Q: How does a binder grip a site made mostly of loops, where greasy tryptophans lie close to charged side chains that prefer water? The target is a bacterial protein, Large polyvalent protein associated domain-containing protein, possibly just one domain of it. The design is an 85-residue helical minibinder.

Target: MEVKLTYKGMDSWSRPVYEDENGTLWKDVDPRKHREPDLCTSVYNAFDGEPDTNMKYMNKYEYAELVFIPERVTW

Starting binder: SRELREEFEEAAREFDDPRIRRIIEDLLRRIEEALRRMSREELLAFLEDEAFDARDEAKAIARDRKQVARAFRDLYQRVERILSQ

Predicted structure:
């Protein structure tokens, strides 16, 4: 399964925020260059929302291939 | 280096809390020590990890967590640029 993540900007806590094809916002809560992305949904799907559910604990995404558009934004 | 010290002093001046200033000063000390021991690639990864941890430490005590998040990322980016060239 491929998940296309379009960069939407940095939130107020300097976390990169992406939108998937379904309109779900995902925050990278560990945007270090040498670390794997650590993506969480956002409370109420709000741009400045607190991180909610981590993708790595969701069965739907267990084998997902992430495509960052135009590229992964790091710290 | 003089450039590094200037960046850390500027970052520290943004905060009145002496505990946050100390976190920033300790980060500088750790980077200066690492400069003597690490290759550039190792140093850049070390910088990123140490700055990220320092940010989390400062966030735990700060009243303005947004200010901390912005300031430490800005500091990391400036220092990373200096250490890269």

A: It has to cover the rings while giving polar groups suitable partners. Initially, binder helix 3 faces the target loop from Asp30 to His34, helix 4 meets target Ser12 and Trp13, and both touch target Trp75. All structures and binding effects here are computed, and experiments would have to confirm them.

Q: With the starting design as the incumbent, the best so far, what does E48R+F52E+K66M+R70K do?

A: It is predicted to impair binding severely. In the incumbent, binder Glu48 hydrogen-bonds to the target's His34 and Lys33 backbone, while binder Phe52 lies against target Asp30, Pro31, Arg32 and Trp75. The mutant cannot be placed reliably. Arginine beside a basic loop and glutamate in place of a ring are plausible causes, but neither is isolated.

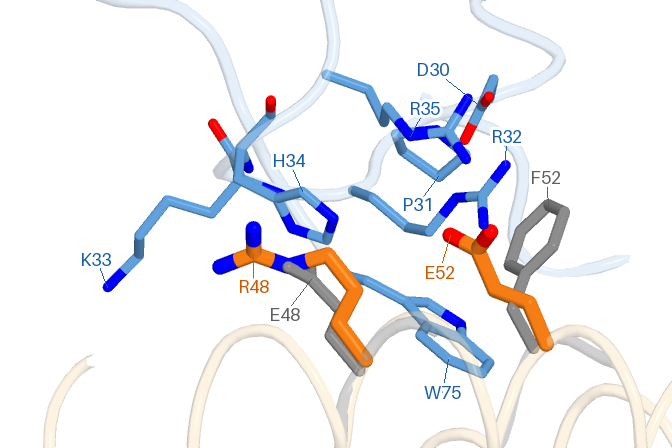
E48R and F52E by the target's Asp30 to Arg35 and Trp75, with old side chains gray, new ones orange and target residues blue. Each close-up shows one of several predicted models, with close polar atoms joined by dashes; the text counts only contacts that most of the models share.

Q: What about R40L+A45I+E48Q+R65K?

A: Predicted binding hardly changes, so the incumbent stays. Binder Gln48 keeps the hydrogen bond to the target's Lys33 backbone but loses the one to His34. Binder Ile45 and Lys65 settle against target His34 and Trp13 respectively, perhaps compensating, while position 40 stays off the interface.

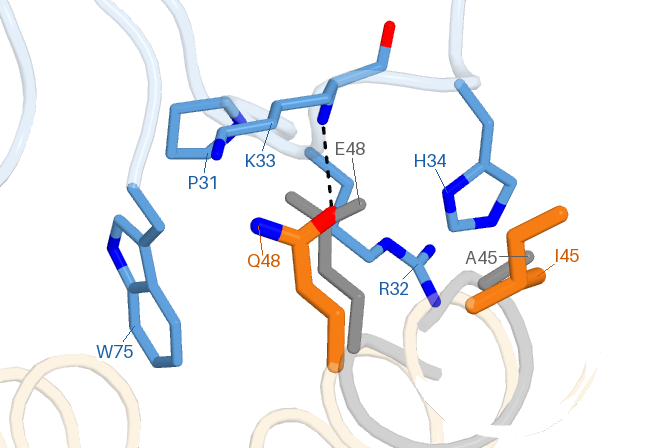
E48Q and A45I near target Arg32, Lys33 and His34.

Q: And K66M alone?

A: This edit is predicted to improve binding, and the mutant becomes the incumbent. On helix 4, Lys66 touches target Ser12 and Trp13, whereas Met66 has no lasting contact. Elsewhere, binder Glu48 gains hydrogen bonds to the target's Trp75 and His34 backbone, although binder Ala69 leaves target Trp13. The benefit may be indirect, since the local contacts do not explain it.

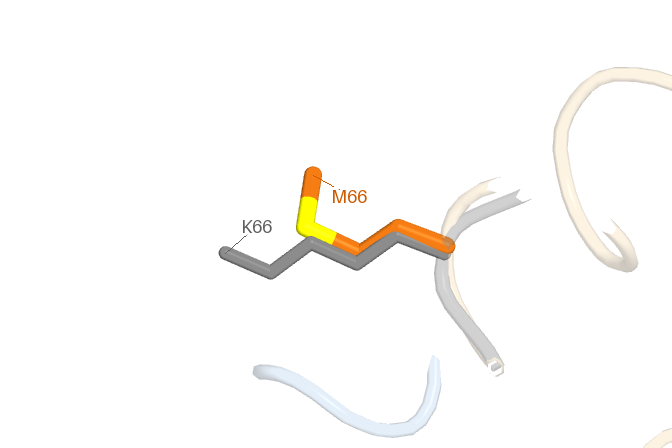
K66M on the binder, with no target residue near enough to draw.

Q: How does E48W fare?

A: The modelled interaction gets much weaker. Binder Glu48 hydrogen-bonds with target Lys33, His34 and Trp75, and with tryptophan there, no convincing complex emerges. A bulky, rigid ring probably fits poorly against this loop, and it cannot accept hydrogen bonds as a carboxylate does.

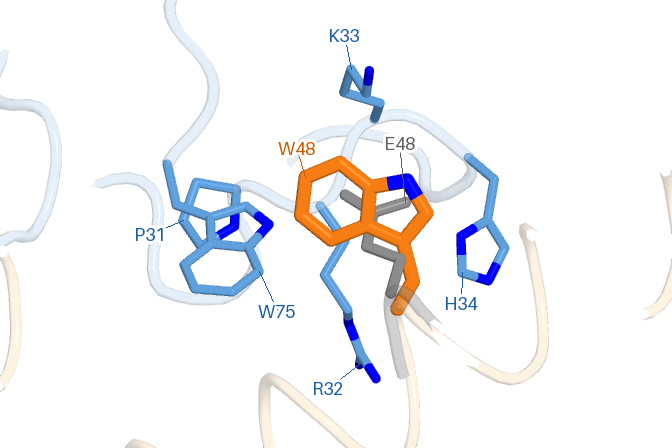
E48W beside target Arg32, Lys33, His34 and Trp75.

Q: What happens with D49P+F52R+R55F+Y76F?

A: By the model, this mutant is far less likely to bind, and its placement is uncertain. It removes binder Asp49, which forms a salt bridge with target Arg32 and a hydrogen bond with target His34. The other edits all alter neighbours of target Trp75. Proline may also distort helix 3, and Arg52 may repel target Arg32.

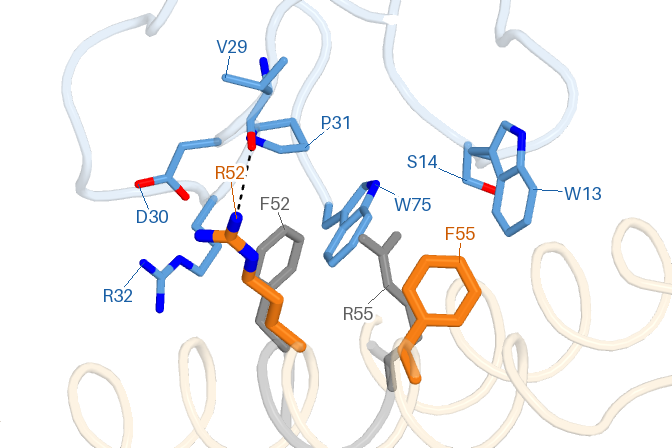
F52R and R55F with target Trp13, Pro31, Arg32 and Trp75.

Q: Does A45R+F52W change anything?

A: The modelled interaction is about as strong as before, and neither edit is kept. Binder Trp52 adds target Asp30 to the contacts phenylalanine makes, and Arg45 touches target His34 as alanine does. However, binder Glu48 loses its hydrogen bonds to the target's Trp75 and His34 backbone, so gains and losses may cancel.

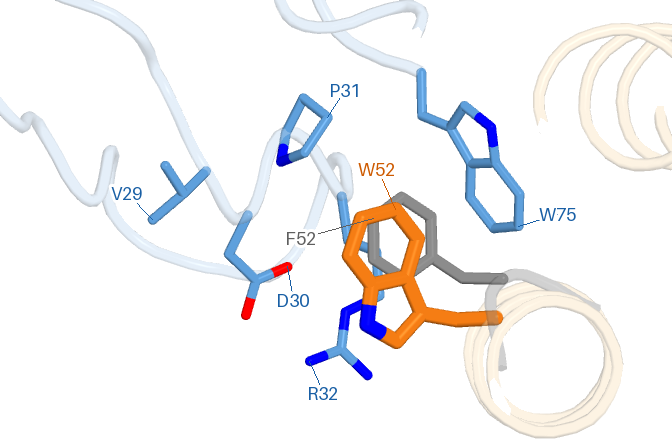
F52W against the target's Val29 to Arg32 and Trp75.

Q: What comes of E48D+R65P+R73K?

A: These edits are predicted to impair binding greatly. Yet binder Asp48 keeps glutamate's hydrogen bonds, losing only its packing against target Trp75, and Pro65 and Lys73 still meet target Trp13 and Trp75 respectively. The shorter acid might strain the fit, but the contacts leave so large a drop unexplained.

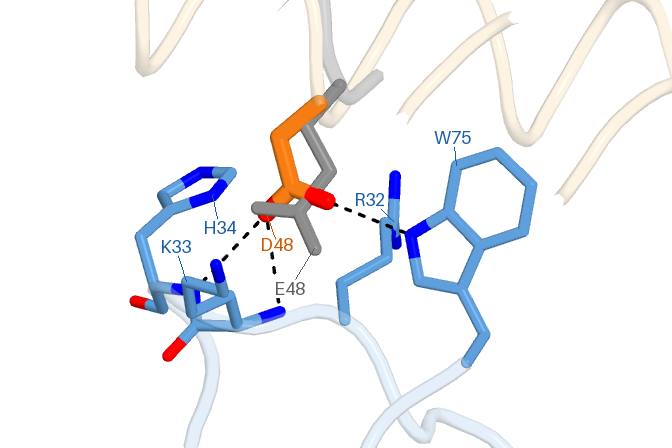
E48D among target Arg32, Lys33, His34 and Trp75.

Q: And F52Y+R55E?

A: The modelled interaction becomes far weaker. Both helix 3 positions keep their packing and even add hydrogen bonds, Tyr52 to the target's Val29 backbone and Glu55 to target Trp75. Meanwhile, binder Glu48 loses its bond to that tryptophan. Polar groups must shed water to pair up, and these new bonds may not repay the cost.

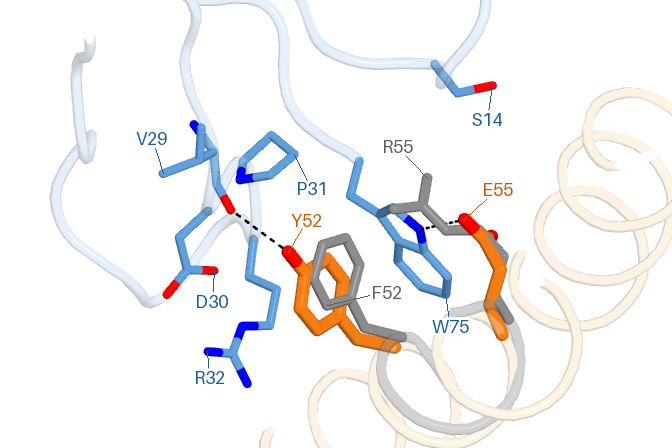
F52Y and R55E near target Val29, Pro31, Arg32 and Trp75.

Q: How about A45E+R55F+K59L?

A: This mutant is less likely to bind, by the model. Binder Glu45 still touches target His34, and Phe55 reaches target Arg15 as well as Trp75. But Leu59 gives up lysine's packing and backbone hydrogen bond with target Trp13, and binder Glu48 lets go of target Trp75. Those losses may outweigh the new contacts.

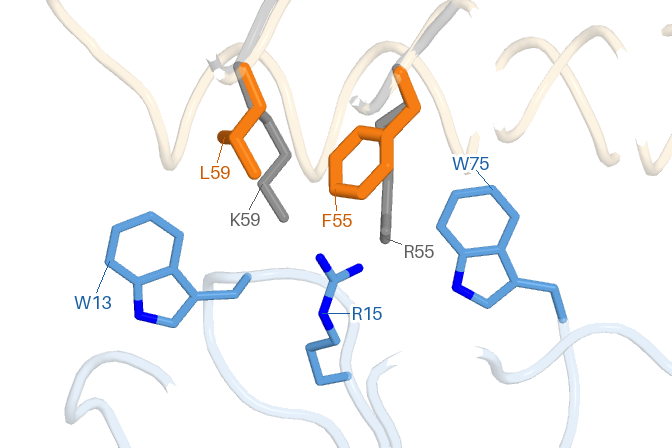
R55F and K59L with target Trp13, Arg15 and Trp75.

Q: What does F52W+K59L+R65P do?

A: The modelled interaction gets stronger, making this the incumbent. Binder Trp52 spreads onto target Val29 and Asp30 while retaining Pro31, Arg32 and Trp75. Leu59 only grazes target Trp13, but binder Pro65 stays against that ring, now joined by Met66 and Ala69. Broader nonpolar coverage may be the reason, though the earlier mutant with Trp52 shows no gain, so the credit goes to the combination.

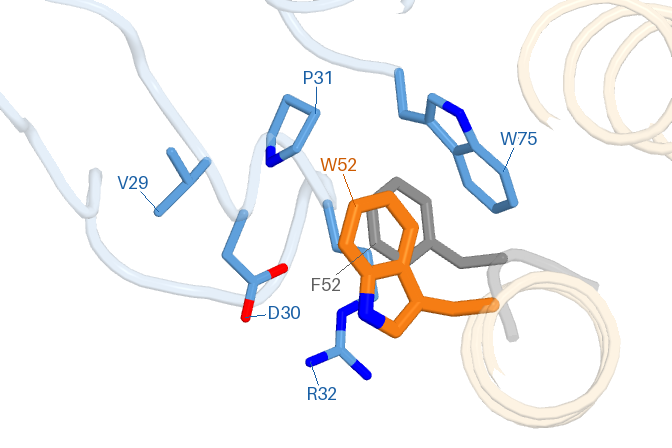
F52W alongside target Val29, Asp30, Pro31, Arg32 and Trp75.

Q: From there, what about E48D+L59R+E80I?

A: The model makes binding much less likely. The contacts do not show why: binder Asp48 adds hydrogen bonds, Arg59 rests on target Trp13, and Ile80 loses only a faint touch on target Lys33. Aspartate at position 48 again accompanies a large drop, which makes it suspect without proving it responsible.

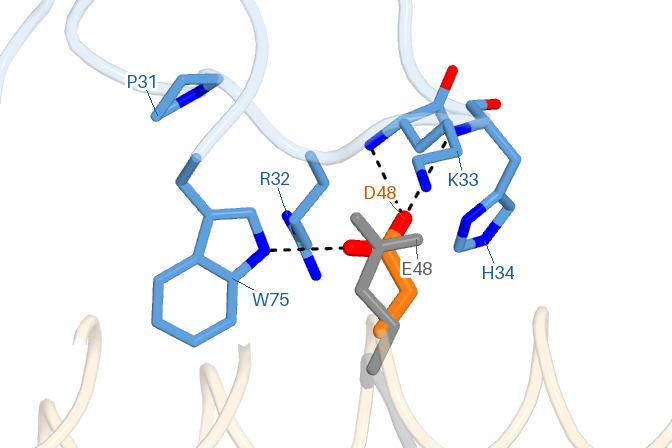
E48D next to the target's Pro31 to His34 and Trp75.

Q: And A45R+D74E?

A: The pair is predicted to improve binding, and both edits are carried forward. On helix 3, Ala45 scarcely reaches target His34, whereas the longer Arg45 lies against it. Position 74 on helix 4 has no stable target contact before or after. Arginine may help by restoring a contact that has faded in this background, but its effect is not isolated.

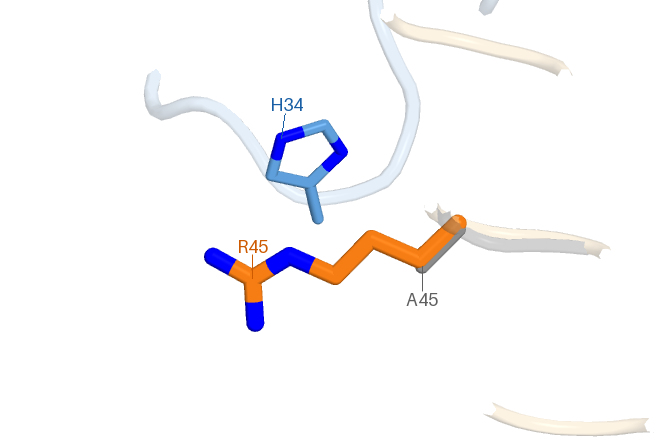
A45R beside target His34.

Q: How does I31V+R55K+Q67H+V79A compare?

A: It is more likely to bind, by the model, and takes over as incumbent. Binder Lys55 leans on target Trp75 just as arginine does. Val31 on helix 2, and His67 and Ala79 on helix 4, stay clear of the target like their predecessors. Smaller side chains might adjust how the helices sit together, but the contacts offer no explanation.

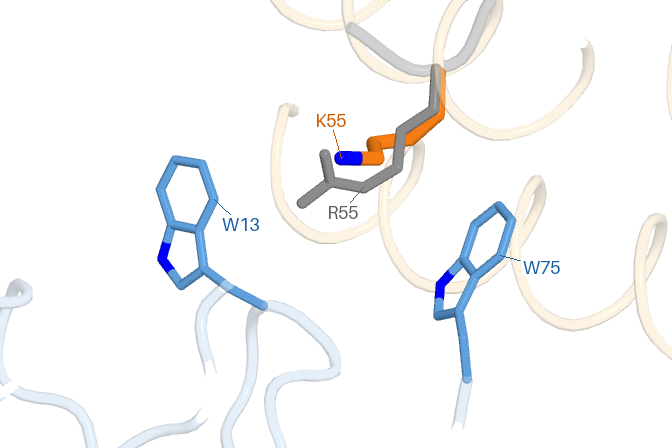
R55K with target Trp13 and Trp75.

Q: What is the effect of E48R+D49A+W52F+M66R?

A: The modelled interaction weakens sharply, with no dependable bound arrangement. The binder loses the acids that engage target Arg32, Lys33 and His34, shrinks its ring at position 52, and puts a charge where Met66 meets target Ser12 and Trp13. A more positive face probably suits the basic loop poorly.

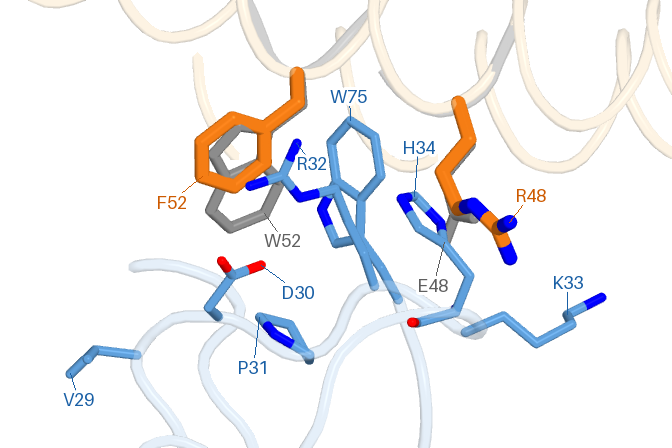
E48R and W52F by the target's Val29 to His34 and Trp75.

Q: And E48Y+W52Y+M66T+Q77I?

A: This set is predicted to impair binding heavily. Binder Tyr48 touches the loop but lacks glutamate's hydrogen bond to target His34. Tyr52 loses target Asp30, Thr66 loses target Trp13, and Ile77 cannot make glutamine's hydrogen bond to the target's Trp75 backbone. A new salt bridge from binder Asp53 to target Arg32 apparently cannot make up for these scattered losses.

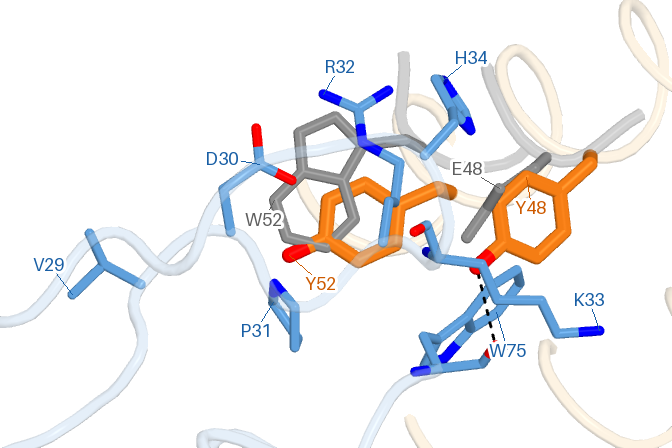
E48Y and W52Y near target Asp30, Arg32, His34 and Trp75.

Q: What does E48S do by itself?

A: The modelled interaction gets weaker. Glu48 lies along target Arg32 and Lys33 and hydrogen-bonds to the loop, whereas Ser48 only brushes target Arg32, His34 and Trp75. The salt bridge from binder Glu80 to target Lys33 also disappears. Serine seems too short to fill this space.

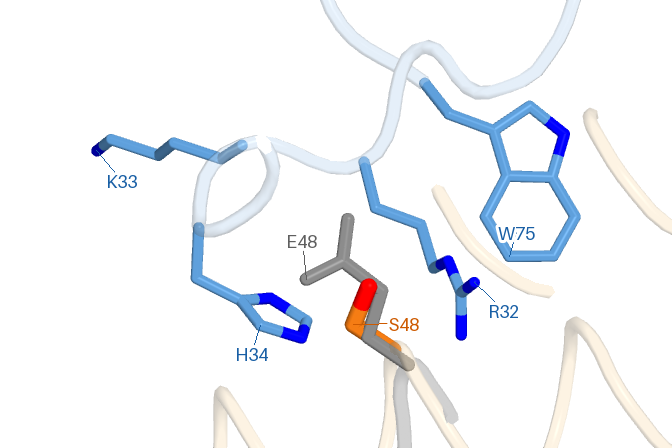
E48S with target Arg32, Lys33, His34 and Trp75.

Q: How about E48I+L59A+R73K?

A: The mutant is about as likely to bind, by the model, so the incumbent remains. Binder Ile48 loses the hydrogen bonds but sits against target Arg32 and Trp75. Ala59 gives up a marginal contact, and Lys73 keeps target Trp75 while trading Met10 for Ser14. This suggests that packing at position 48 can stand in for polar bonds, at least alongside these edits.

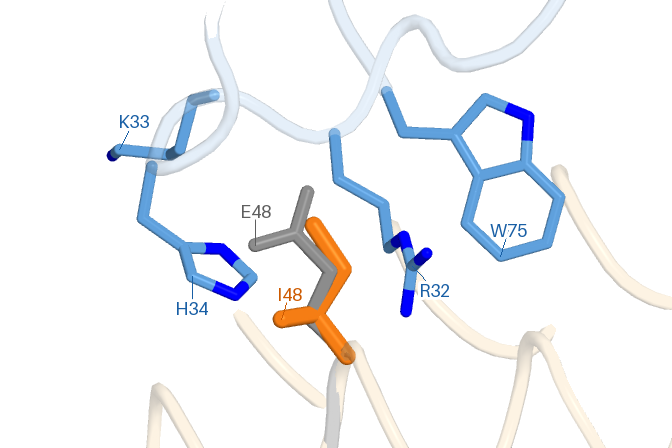
E48I amid target Arg32, Lys33, His34 and Trp75.

Q: And W52R+M66D?

A: Binding becomes far less likely in the model, which finds no trustworthy placement. In the incumbent, Trp52 covers the target's Asp30 to Arg32 and Trp75, and Met66 covers its Ser12 and Trp13. Putting charges at both positions probably sacrifices that packing, though their separate effects are unknown.

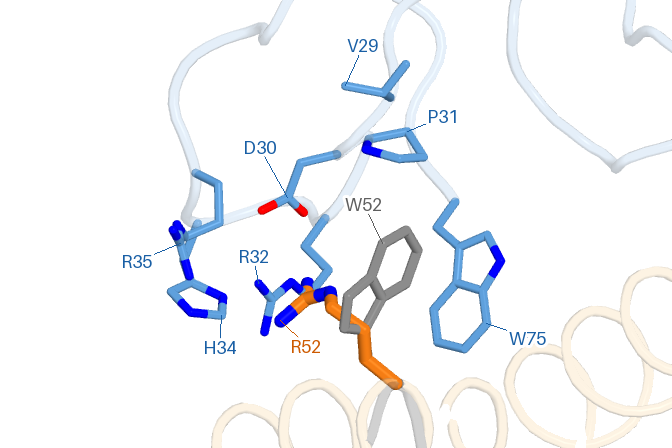
W52R facing target Asp30, Pro31, Arg32 and Trp75.

Q: Which design comes out best overall?

A: It is the incumbent carrying I31V+A45R+F52W+R55K+K59L+R65P+K66M+Q67H+D74E+V79A. Its modelled interaction is much stronger than the starting design's, and its interface is predicted with confidence.

Final binder: SRELREEFEEAAREFDDPRIRRIIEDLLRRVEEALRRMSREELLRFLEDEAWDAKDEALAIARDPMHVARAFRELYQRAERILSQ

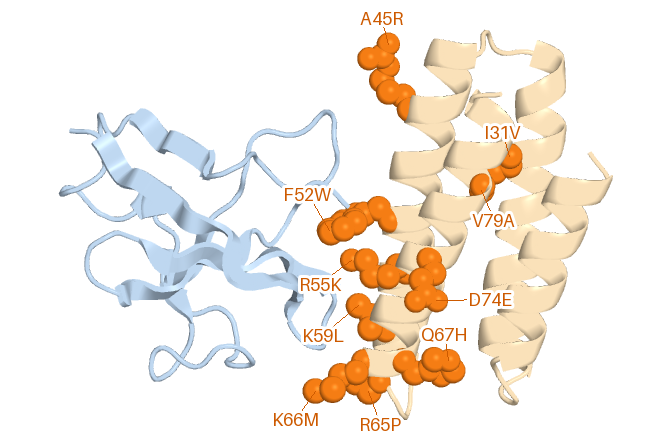
The whole final complex, with the target pale blue, the binder pale orange and side chains that differ from the start as orange spheres.

Q: So what does this target want from a binder?

A: On helix 3, the predictions favor acids facing the target's Arg32 to His34 loop: Glu48 for hydrogen bonds and packing, and Asp49 for a salt bridge. Glutamine and isoleucine are tolerated at position 48 in combination with other edits. Position 52 does best with a largely nonpolar aromatic ring, tryptophan in the best design, against target Pro31, Arg32 and Trp75, while binder Arg45 reaches target His34.

The favored design also surrounds target Trp75 with binder Ala51, Lys55, Arg73 and Tyr76, and covers target Trp13 with nonpolar Pro65, Met66 and Ala69. Binder Gln77 and Glu80 add polar links to the target's Trp75 backbone and Lys33.

The predictions argue against tryptophan or serine at position 48. Less directly, because the evidence comes from combined edits, they disfavor arginine, aspartate or tyrosine there, the loss of Asp49, a charge or tyrosine at position 52, and a charge at position 66. Extra hydrogen bonds alone are a poor guide to stronger predicted binding.